# Antibody Fv variants against Thioredoxin-2

The target is Thioredoxin-2 from Burkholderiales.

Target sequence: MTDFSTQTNPAAPDDRSWVVCLCAEWCGACREYRPLFEQVARAHAQFRFAWVDIEDHAELADEFDVETFPTLLIAGTDGTRFLGPLLPHAETLARLLGALQPAQPSAPEVATLLDALGREPAGFSVA

Starting Fv, numbered sequentially along each chain: VH: QITLKESGPTLVKPTQTLTLTCSFSGFSLSTEGVIVGWIRQPPGKALEWLALIFWKGGKYHTTSLKTRLTISKDTSKNQVVLTMTNMDPVDTATYYCARALKNVNRGSLYFDIWGQGTTVTVSS VL: ELVLTQPPSVSAAPGQKVTISCSGSSSHIGRDDVSWYQQLPGTAPKLLIYDNNNRPSGIPDRFSGSKSGTSATLGITGLQTGDEADYYCGTAKDSGIGVVFGGGTELTVL

Structure prediction before any mutation:
């Protein structure tokens, strides 16, 4: 085995579920929520967290028809566990993540979004 | 010079669908930060925001009328179209289109240039 | 949902000063900046103030704006009979995408 395989080996597939916040920068609640969302992300390494600005990524977000912010999507390869608006509090999201419902089949727009997140995770991932 | 002008029927019957066109010049809806919106004003009453369409195609509607409103754009014609279904006499108003600008990093949105408005009467 | 409340009417004599308030419903006046619009009788609204306190080109400096945590204020000094109009405040929604206008204030110059 050459040193090449460890340097050029594709990263192992990350199969953790996504926690996605659909928001808009010009919305005041979104600007106040982002640091709280990032705080929850740092405390929940079992998930991948993404922030999707619906104006910057209208091609992905338009099918969700979201007009109330923040709106959270929790989904992975097993389906969708949550899609809907959430109060903009860290504790509310943390409580939801601790009590997730069983997965349901994902809508086509969810599958499309998750595929885009998987292709370019650095463009959406929360630090 | 930036101008916007509303056009469409001035009289519609109850239950009909209203279609209004905003034709504008002096700016492009493909320019980053540019938004076009619709606002109405019933006779003697306050301004009521109806809908926005963003430069990247994001569309937003006032909650109470969301199921009745559709907003779209034709960038090649410099036009924005508002459609409102199931018209009722209470929808009698002057309808304005206006350009909005988003102030990056302040989270502000304001209507800097307005059309003259078109008065729509809904009556049998 | 954010509701903006304005006094229904205000009046003052030519040359005087008037202020028009714009108050948010149950909290701050929203998280975003406030704009003000003048609507002269029979005309479309016109932008007077944006980003709380900025005047567009062509708006005289006798129009001023401010915002504090629970309210915004439009000030007009040196009142002229041509200032007789309806005045509206506006701001972005605080939990969604859209615009909220105040109920309007009718200014009478006596």
């Amino acid at each position: 085995m050459t040193d090449f395989s460890t340097q050029t080996n594709p990263a192992a597939p990350d199969d953790r579920s996504w926690v996605v916040c659909l928001c808009a920068e010009w919305c005041g609640a979104c600007r106040e929520y982002r640091p709280l969302f990032e705080q929850v992300a740092r405390a929940h390494a079992q998930f991948r967290f993404a922030w999707v600005d619906i104006e910057d990524h209208a091609e992905l977000a338009d099918e969700f028809d979201v007009e109330t912010f923040p709106t959270l999507l929790i989904a992975g390869t097993d389906g969708t566990r949550f899609l809907g608006p959430l109060l903009p509090h860290a504790e509310t999201l943390a409580r939801l993540l601790g009590a997730l419902q069983p997965a349901q089949p994902s809508a086509p727009e969810v599958a499309t979004l998750l595929d885009a997140l998987g292709r370019e995770p650095a463009g959406f991932s929360v630090a | 010079q930036i101008t916007l002008k509303e056009s469409g029927p001035t009289l519609v019957k109850p239950t009909q669908t209203l279609t209004l066109t905003c034709s504008f010049s002096g700016f492009s809806l493909s320019t980053e930060g540019v938004i076009v919106g619709w606002i109405r004003q019933p006779p003697g009453k306050a301004l009521e925001w109806l809908a926005l369409i963003f430069w990247k195609g994001g569309k937003y509607h006032t909650t109470s009328l969301k199921t009745r409103l559709t907003i779209s754009k034709d960038t090649s014609k410099n036009q924005v179209v508002l459609t409102m279904t199931n018209m009722d006499p209470v929808d009698t108003a002057t309808y304005y289109c206006a350009r909005a600008l988003k102030n990056v990093n302040r989270g502000s949105l304001y209507f800097d240039i307005w059309g003259q408005g078109t008065t729509v009467t809904v009556s049998s | 949902e954010l509701v903006l409340t304005q006094p229904p009417s205000v009046s003052a004599a030519p040359g005087q000063k008037v202020t028009i308030s714009c108050s948010g419903s149950s909290s701050h006046i929203g998280r975003d900046d406030v704009s003000w619009y003048q609507q002269l009788p029979g005309t479309a609204p016109k932008l007077l103030i944006y980003d709380n306190n900025n005047r567009p080109s062509g708006i005289p400096d006798r129009f001023s704006g401010s915002k504090s945590g629970t309210s915004a204020t439009l000030g007009i000094t040196g009142l002229q009979t041509g200032d007789e109009a309806d005045y509206y405040c506006g701001t972005a929604k605080d939990s969604g995408i859209g615009v909220v206008f105040g109920g309007g204030t009718e200014l009478t110059v006596l």

All structures and binding effects described here, however plausible, are computed predictions rather than measurements.

## 1. VH Asn105Glu

VH Asn105Glu, in CDR-H3, is predicted to be advantageous and becomes part of the running best. Neither the asparagine nor the glutamate keeps a stable contact with the target. The mutation adds a negative charge to the loop, but the contacts do not explain the gain.

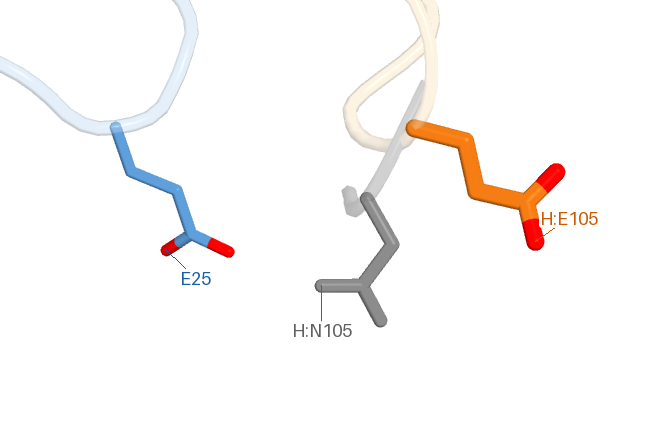
VH Asn105Glu with target Glu25, showing the old side chain in gray, the new one in orange and the target in blue. Only one of the repeated predictions is pictured each time, with dashes for its possible hydrogen bonds; some don't hold up in repeat predictions, and the text doesn't count them.

## 2. VH Tyr60Leu

With VH Tyr60Leu in CDR-H2, predicted binding is weaker, so the tyrosine stays. In the running best it rests against target Ile54 and Glu67, whereas the leucine variant cannot be placed reliably on the target. Leucine is shorter and has neither ring nor hydroxyl, so it may be unable to span these two target loops.

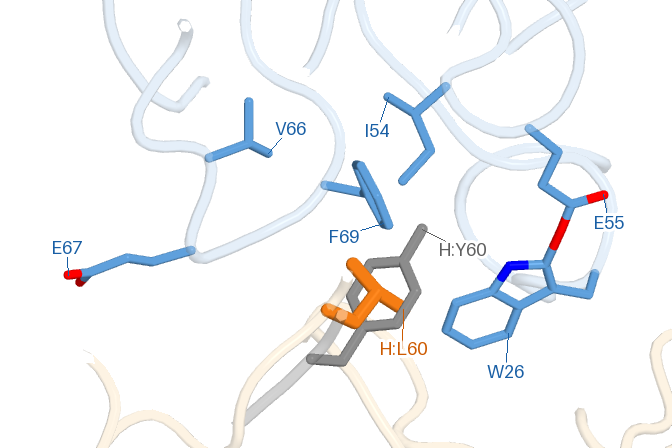
VH Tyr60Leu among target residues including Trp26, Ile54, Glu55 and Glu67.

## 3. VL Ala92Trp and Gly96Leu

When VL Ala92Trp and Gly96Leu are combined in CDR-L3, the modelled interface improves greatly, and both are carried forward. VL Ala92 has no lasting contact in the running best, but the tryptophan reaches target Trp26. VL position 96 stays peripheral: glycine grazes target Cys27 and Glu67 through Phe69, and leucine only Glu67 and Thr68.

The Fv also shifts on the target. VH Trp55 now meets target Trp26, while VH Lys56 packs against target Glu55 and the VH Gly58 backbone hydrogen-bonds to it. In exchange, VH Leu109 leaves target Trp26, and VL Arg31 leaves target Gly28 and Glu32. The added aromatic packing is a plausible source of the gain, though neither mutation is tested alone.

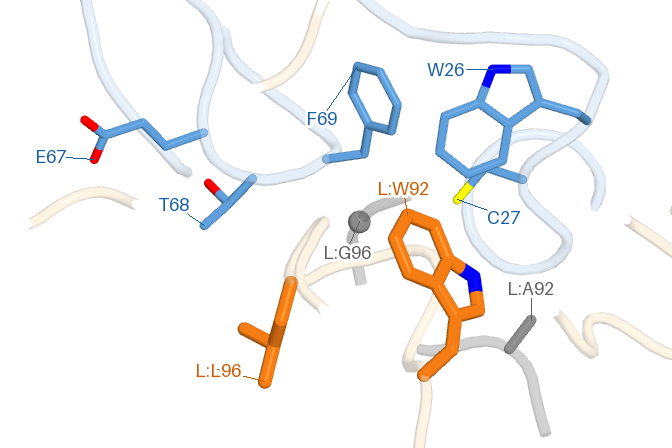
VL Ala92Trp and Gly96Leu with target Trp26, Cys27, Glu67, Thr68 and Phe69.

## 4. VH Phe54Met and VL Ile97Lys

Pairing VH Phe54Met in CDR-H2 with VL Ile97Lys in CDR-L3 is expected to hurt severely, and the running best stands. The methionine keeps the phenylalanine's contact with target Trp26 but not with Glu55. VL Ile97 lies along the target loop from Val66 to Phe69. Lysine there gives up Thr68, reaches Trp26 and hydrogen-bonds to the backbone of Val66 and Glu67, while VH Thr63 and Lys66 stop packing against target Glu67. Placing a charge among nonpolar groups may cost more than the new bonds return, but this trial cannot separate the two mutations.

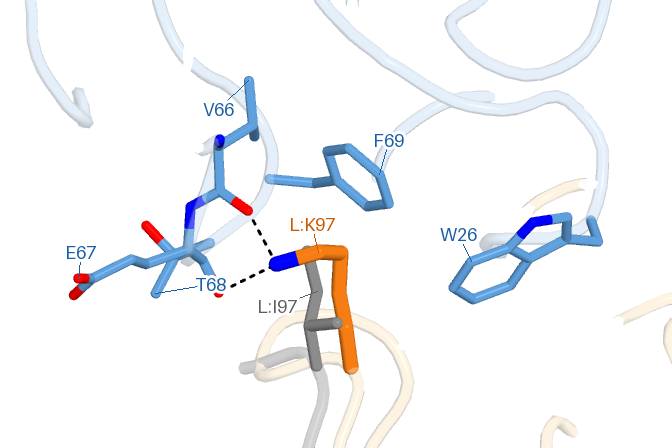
VL Ile97Lys beside target Trp26 and Val66 through Phe69.

## 5. VH Phe54Met and VL Gly98Arg

The variant with VH Phe54Met and the CDR-L3 mutation VL Gly98Arg is predicted to bind more tightly and becomes the running best. Here the flexible, nonpolar methionine touches both target Trp26 and Glu55, as phenylalanine does. VL position 98 makes no persistent contact with either residue in place. VL Ile97 gains packing against target Trp26, and VH Thr63 loses its contact with target Glu67. Neither mutation can take sole credit, but the result suggests that VL Ile97Lys is the main liability in trial 4.

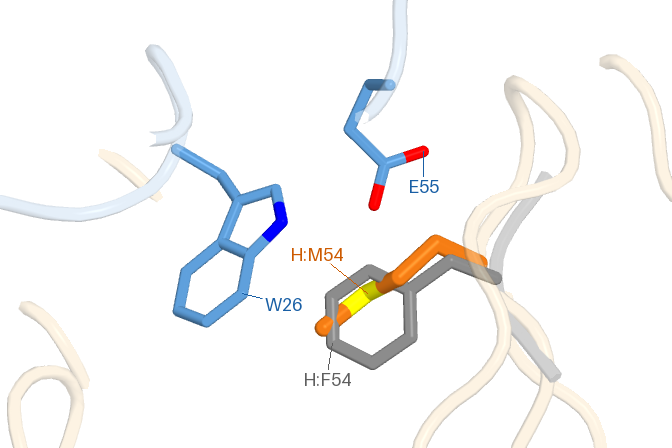
VH Phe54Met with target Trp26 and Glu55.

## 6. VH Tyr60Phe and VL Ile97Leu

VH Tyr60Phe with VL Ile97Leu is predicted to be highly damaging, and neither is kept. VH Tyr60 now hydrogen-bonds to target Trp26 and Glu55 and packs against both, as well as Ile54. Phenylalanine, lacking the hydroxyl, retains only the Trp26 and Ile54 packing. The leucine touches the same five target residues as isoleucine, although nearby VL Asp94 loses its hydrogen bond to the target Gly28 backbone. The missing hydrogen bonds are a likely cause, and leucine's different branching may also contribute.

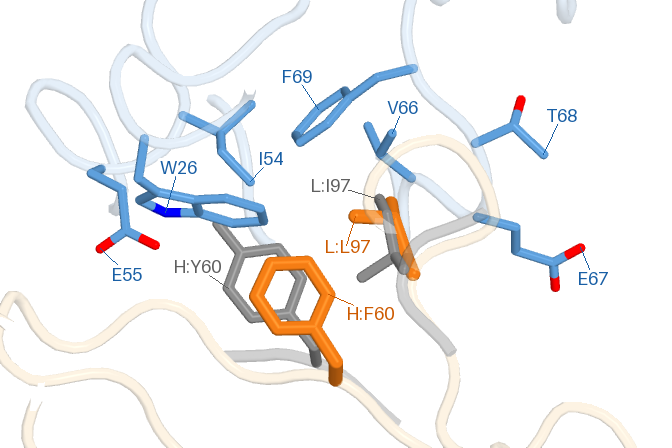
VH Tyr60Phe and VL Ile97Leu with target Trp26, Ile54, Glu55 and Val66 through Phe69.

## 7. VH Lys56Ser and Lys102Phe

The modelled interface deteriorates with VH Lys56Ser in CDR-H2 and VH Lys102Phe in CDR-H3, so both lysines remain. VH Lys56 lies against target Glu55 and forms a salt bridge with Asp56, whereas serine offers only a hydrogen bond to Glu55. At VH position 102, either side chain contacts target Trp26. VH Met54 and Gly58 also let go of target Glu55, and VH Lys59 loses its salt bridge to target Asp62. A looser hold on this acidic patch may account for the result.

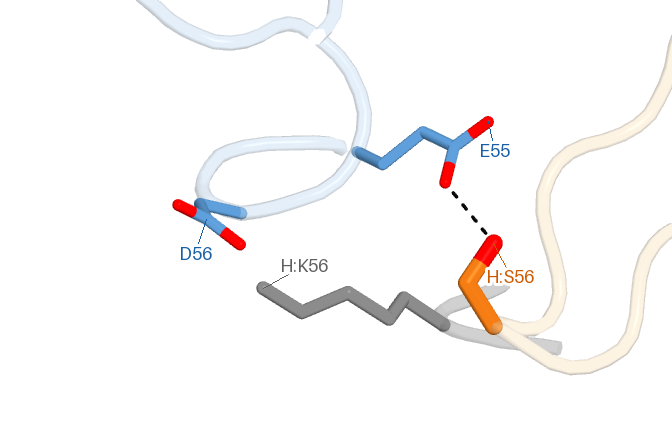
VH Lys56Ser with target Glu55 and Asp56.

## 8. VL Trp92Gly and Ile97Val

After VL Trp92Gly and Ile97Val, predicted binding is much weaker, and the pair is dropped. Glycine has no side chain to replace the tryptophan against target Trp26. Valine keeps target Trp26, Glu67 and Phe69 and adds a main-chain hydrogen bond with Glu67, but no longer reaches Val66 or Thr68. Elsewhere, VH Thr63 gains a hydrogen bond to target Glu67, VH Lys66 loses its packing there, and VL Leu96 settles against target Thr68. Both mutations remove nonpolar surface, which probably outweighs the new contacts.

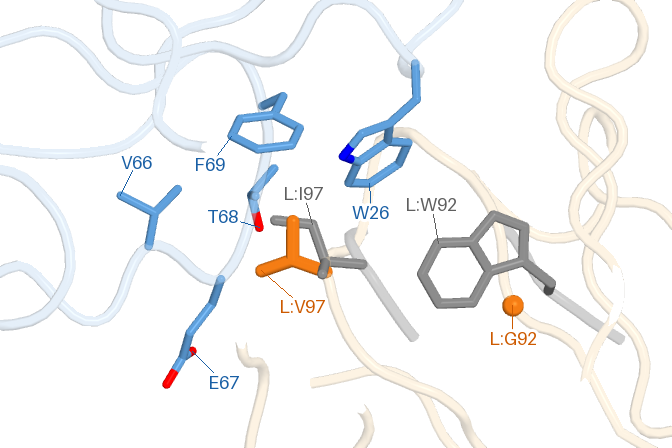
VL Trp92Gly and Ile97Val with target Trp26 and Val66 through Phe69.

## 9. VL Asp94Asn and Ser95His

VL Asp94Asn and Ser95His, neighbours in CDR-L3, are together expected to hurt considerably and are not adopted. VL Asp94 sits against target Trp26 and Cys27 and hydrogen-bonds to the Gly28 backbone; asparagine keeps only the Trp26 contact. Histidine preserves the serine's main-chain bond with target Phe69, while VH Val104 loses its backbone bond to target Arg31. Target Gly28 lies at the start of a helix, where backbone amides generally favor a carboxylate over a neutral group. That may explain the loss, although the histidine could share responsibility.

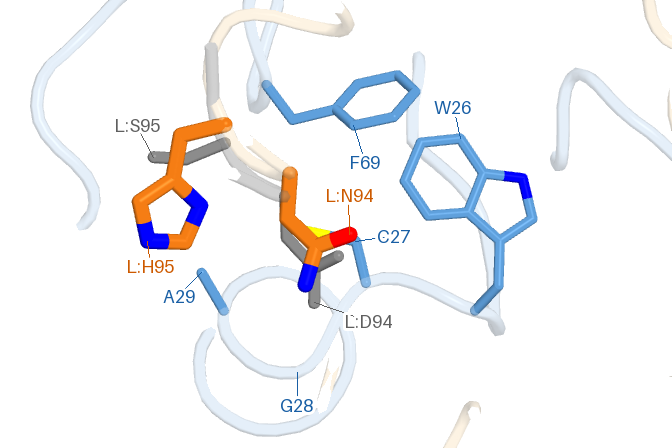
VL Asp94Asn and Ser95His with target Trp26 through Ala29 and Phe69.

## 10. VL Asp94Arg

On its own, VL Asp94Arg is predicted to be severely damaging, and the aspartate is retained. The variant has no dependable binding geometry to compare with the aspartate's contacts at target Trp26, Cys27 and Gly28. A long, positive side chain is presumably a poor match for a site that accommodates a short hydrogen-bond acceptor.

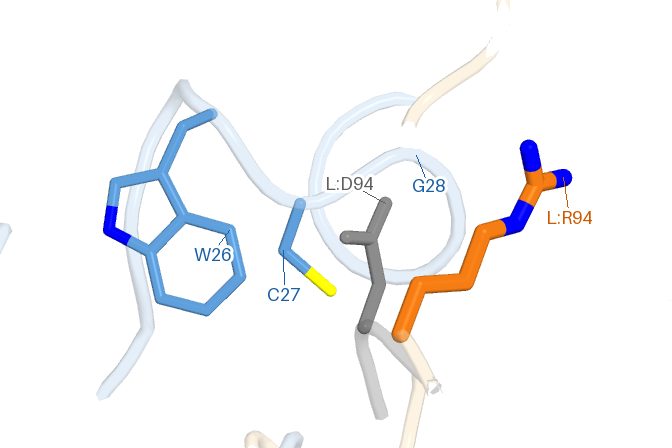
VL Asp94Arg, overlaid on the running best's pose, with target Trp26, Cys27 and Gly28.

## 11. VH Gly58Glu and Val104Ala

With VH Gly58Glu in CDR-H2 and VH Val104Ala in CDR-H3, the Fv is predicted to bind far more weakly, leaving the running best unchanged. The glutamate trades glycine's backbone hydrogen bond to target Glu55 for packing and brings its charge near target Asp62, which loses its salt bridge with VH Lys59. Alanine keeps the valine's backbone bond to target Arg31 but not its Trp26 contact, and VL Ile97 leaves target Thr68.

A new salt bridge from VH Lys66 to target Asp65 and a hydrogen bond from VH Lys102 to the target Trp26 backbone do not compensate. Charge repulsion and reduced packing may both be involved.

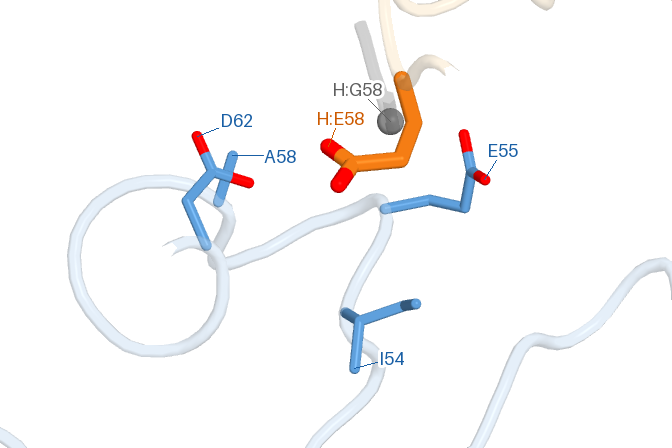
VH Gly58Glu with target Ile54, Glu55, Ala58 and Asp62.

## 12. VL Asp94Met and Ile97His

Under VL Asp94Met and Ile97His, the modelled interface deteriorates sharply, and both are set aside. The variant's placement is too uncertain to assign new contacts. Methionine is unlikely to reproduce the aspartate's bond to target Gly28, and a polar histidine may fit less well than isoleucine against target Trp26, Val66 and Phe69.

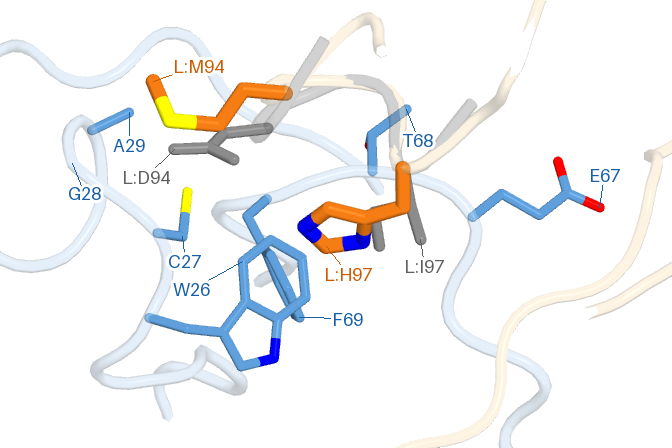
VL Asp94Met and Ile97His, overlaid on the running best's pose, with target Trp26 through Ala29 and Glu67 through Phe69.

## 13. VL Asp94Gly and Ile97Thr

For VL Asp94Gly with Ile97Thr, predicted binding is far weaker, so neither is carried forward. No reliable arrangement of the complex emerges. Glycine removes the side chain that engages target Trp26 through Gly28, and threonine offers less nonpolar surface to the target loop around Phe69. Since both replacements are smaller, crowding alone seems unlikely to explain the losses at these positions.

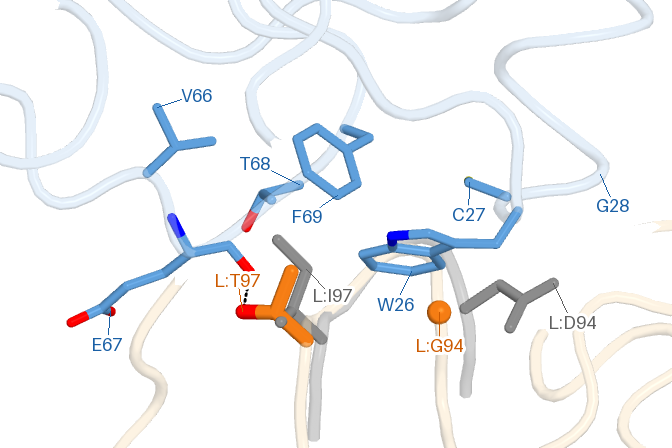
VL Asp94Gly and Ile97Thr with target Trp26 through Gly28 and Val66 through Phe69.

## 14. VH Met54Trp and VL Asp94Phe

Combining VH Met54Trp with VL Asp94Phe is expected to hurt greatly, and the running best holds. How this variant would sit on the target is unresolved. Tryptophan may be too bulky for the methionine's place against target Trp26 and Glu55, and a phenyl ring cannot replace the aspartate's hydrogen bond to target Gly28. The share of each mutation is unknown.

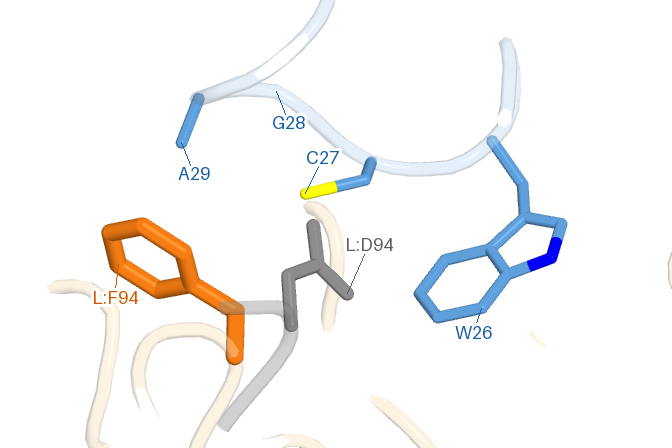
VL Asp94Phe, overlaid on the running best's pose, with target Trp26 through Ala29.

## 15. VH Lys59Arg

VH Lys59Arg, in CDR-H2, is predicted to be tolerated, with essentially no change, and the running best keeps its lysine. Both side chains form a salt bridge with target Asp62. This suggests that the positive charge matters more here than the shape of the group carrying it.

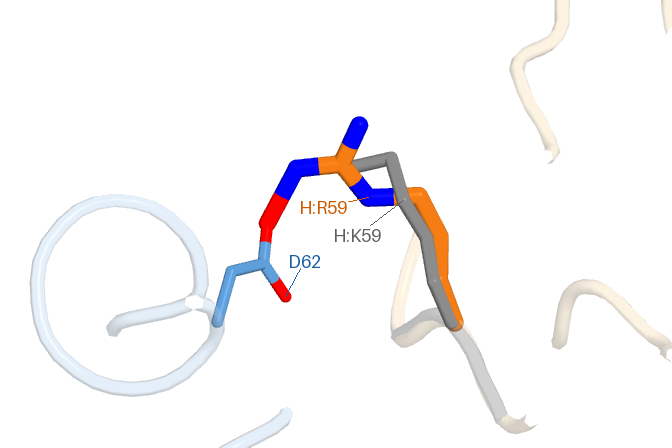
VH Lys59Arg with target Asp62.

## 16. VH Tyr60Arg and VL Leu96Ile

The Fv carrying VH Tyr60Arg and VL Leu96Ile is predicted to bind much more weakly and is not kept. Arginine touches only target Ile54, giving up the tyrosine's packing and hydrogen bonds at Trp26 and Glu55. Isoleucine, like leucine, merely brushes target Glu67 and Thr68. VH Lys66 exchanges its packing against target Glu67 for a salt bridge with Asp65. Loss of the tyrosine is the likelier cause, in line with trial 2.

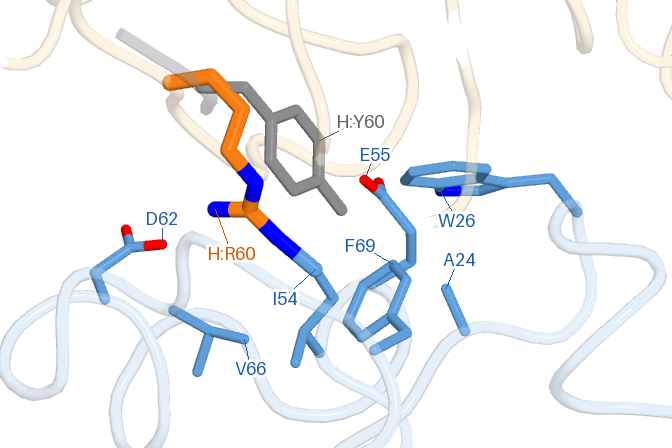
VH Tyr60Arg among target residues including Trp26, Ile54, Glu55 and Asp62.

## 17. VL Asp94Tyr

VL Asp94Tyr is predicted to be strongly damaging, and the aspartate stays. The variant cannot be positioned with confidence, so its contacts are unknown. Like every other replacement tried here, tyrosine lacks the compact carboxylate that appears to suit the target backbone at Gly28, next to Trp26 and Cys27.

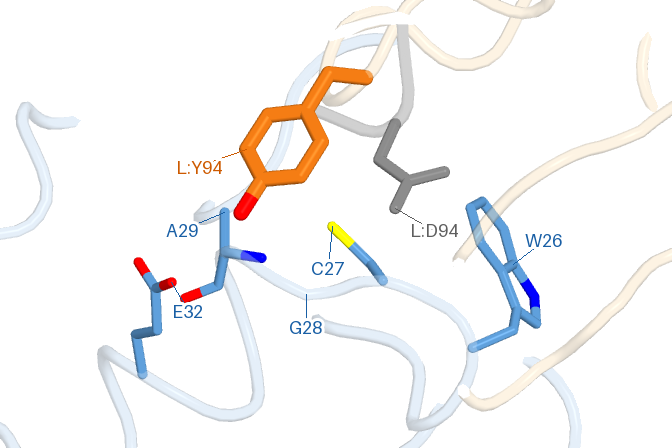
VL Asp94Tyr, overlaid on the running best's pose, with target Trp26 through Ala29 and Glu32.

## Overall best design and predicted preferences

The overall best is the variant from trial 5, which carries VH Phe54Met and Asn105Glu with VL Ala92Trp, Gly96Leu and Gly98Arg. Its predicted binding is much stronger than that of the starting Fv, and its interface is modelled with confidence.

Final sequence: VH: QITLKESGPTLVKPTQTLTLTCSFSGFSLSTEGVIVGWIRQPPGKALEWLALIMWKGGKYHTTSLKTRLTISKDTSKNQVVLTMTNMDPVDTATYYCARALKNVERGSLYFDIWGQGTTVTVSS VL: ELVLTQPPSVSAAPGQKVTISCSGSSSHIGRDDVSWYQQLPGTAPKLLIYDNNNRPSGIPDRFSGSKSGTSATLGITGLQTGDEADYYCGTWKDSLIRVVFGGGTELTVL

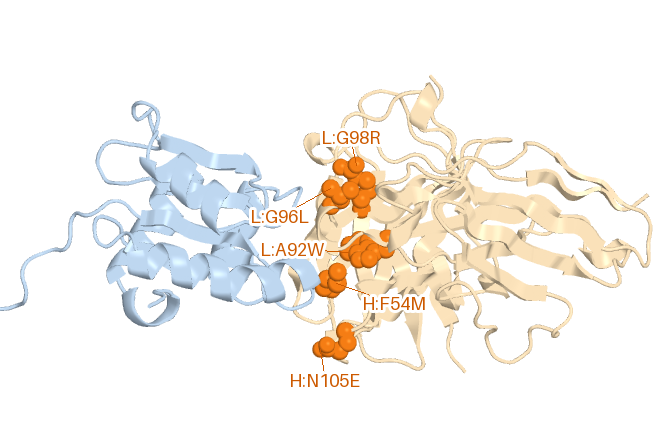
The whole final complex, with the target in pale blue, the binder in pale orange and side chains that differ from the start as orange spheres.

The predictions favor a binder that surrounds target Trp26 with aromatic and aliphatic groups, here from VL Trp92 and Ile97 and VH Met54, Trp55, Tyr60, Lys102 and Val104. Single mutations give the most direct support to aspartate at VL 94, which bonds to the target Gly28 backbone, and tyrosine at VH 60, which combines packing with hydrogen bonds to target Trp26 and Glu55. A large aromatic at VL 92 and isoleucine at VL 97, along target Val66 through Phe69, also appear preferred, though that evidence comes from paired mutations. VL Ser95 holds target Phe69 through its backbone.

Around this core, the predictions favor positive side chains facing the target's acids: VH Lys56 at target Asp56, lysine or arginine at VH 59 for target Asp62, and framework VH Lys66 at target Glu67. They argue against replacing VL Asp94 or VH Tyr60 and, less directly, against trimming the side chains around target Trp26, making VL 97 polar or charged, or placing an acid at VH 58 near target Asp62.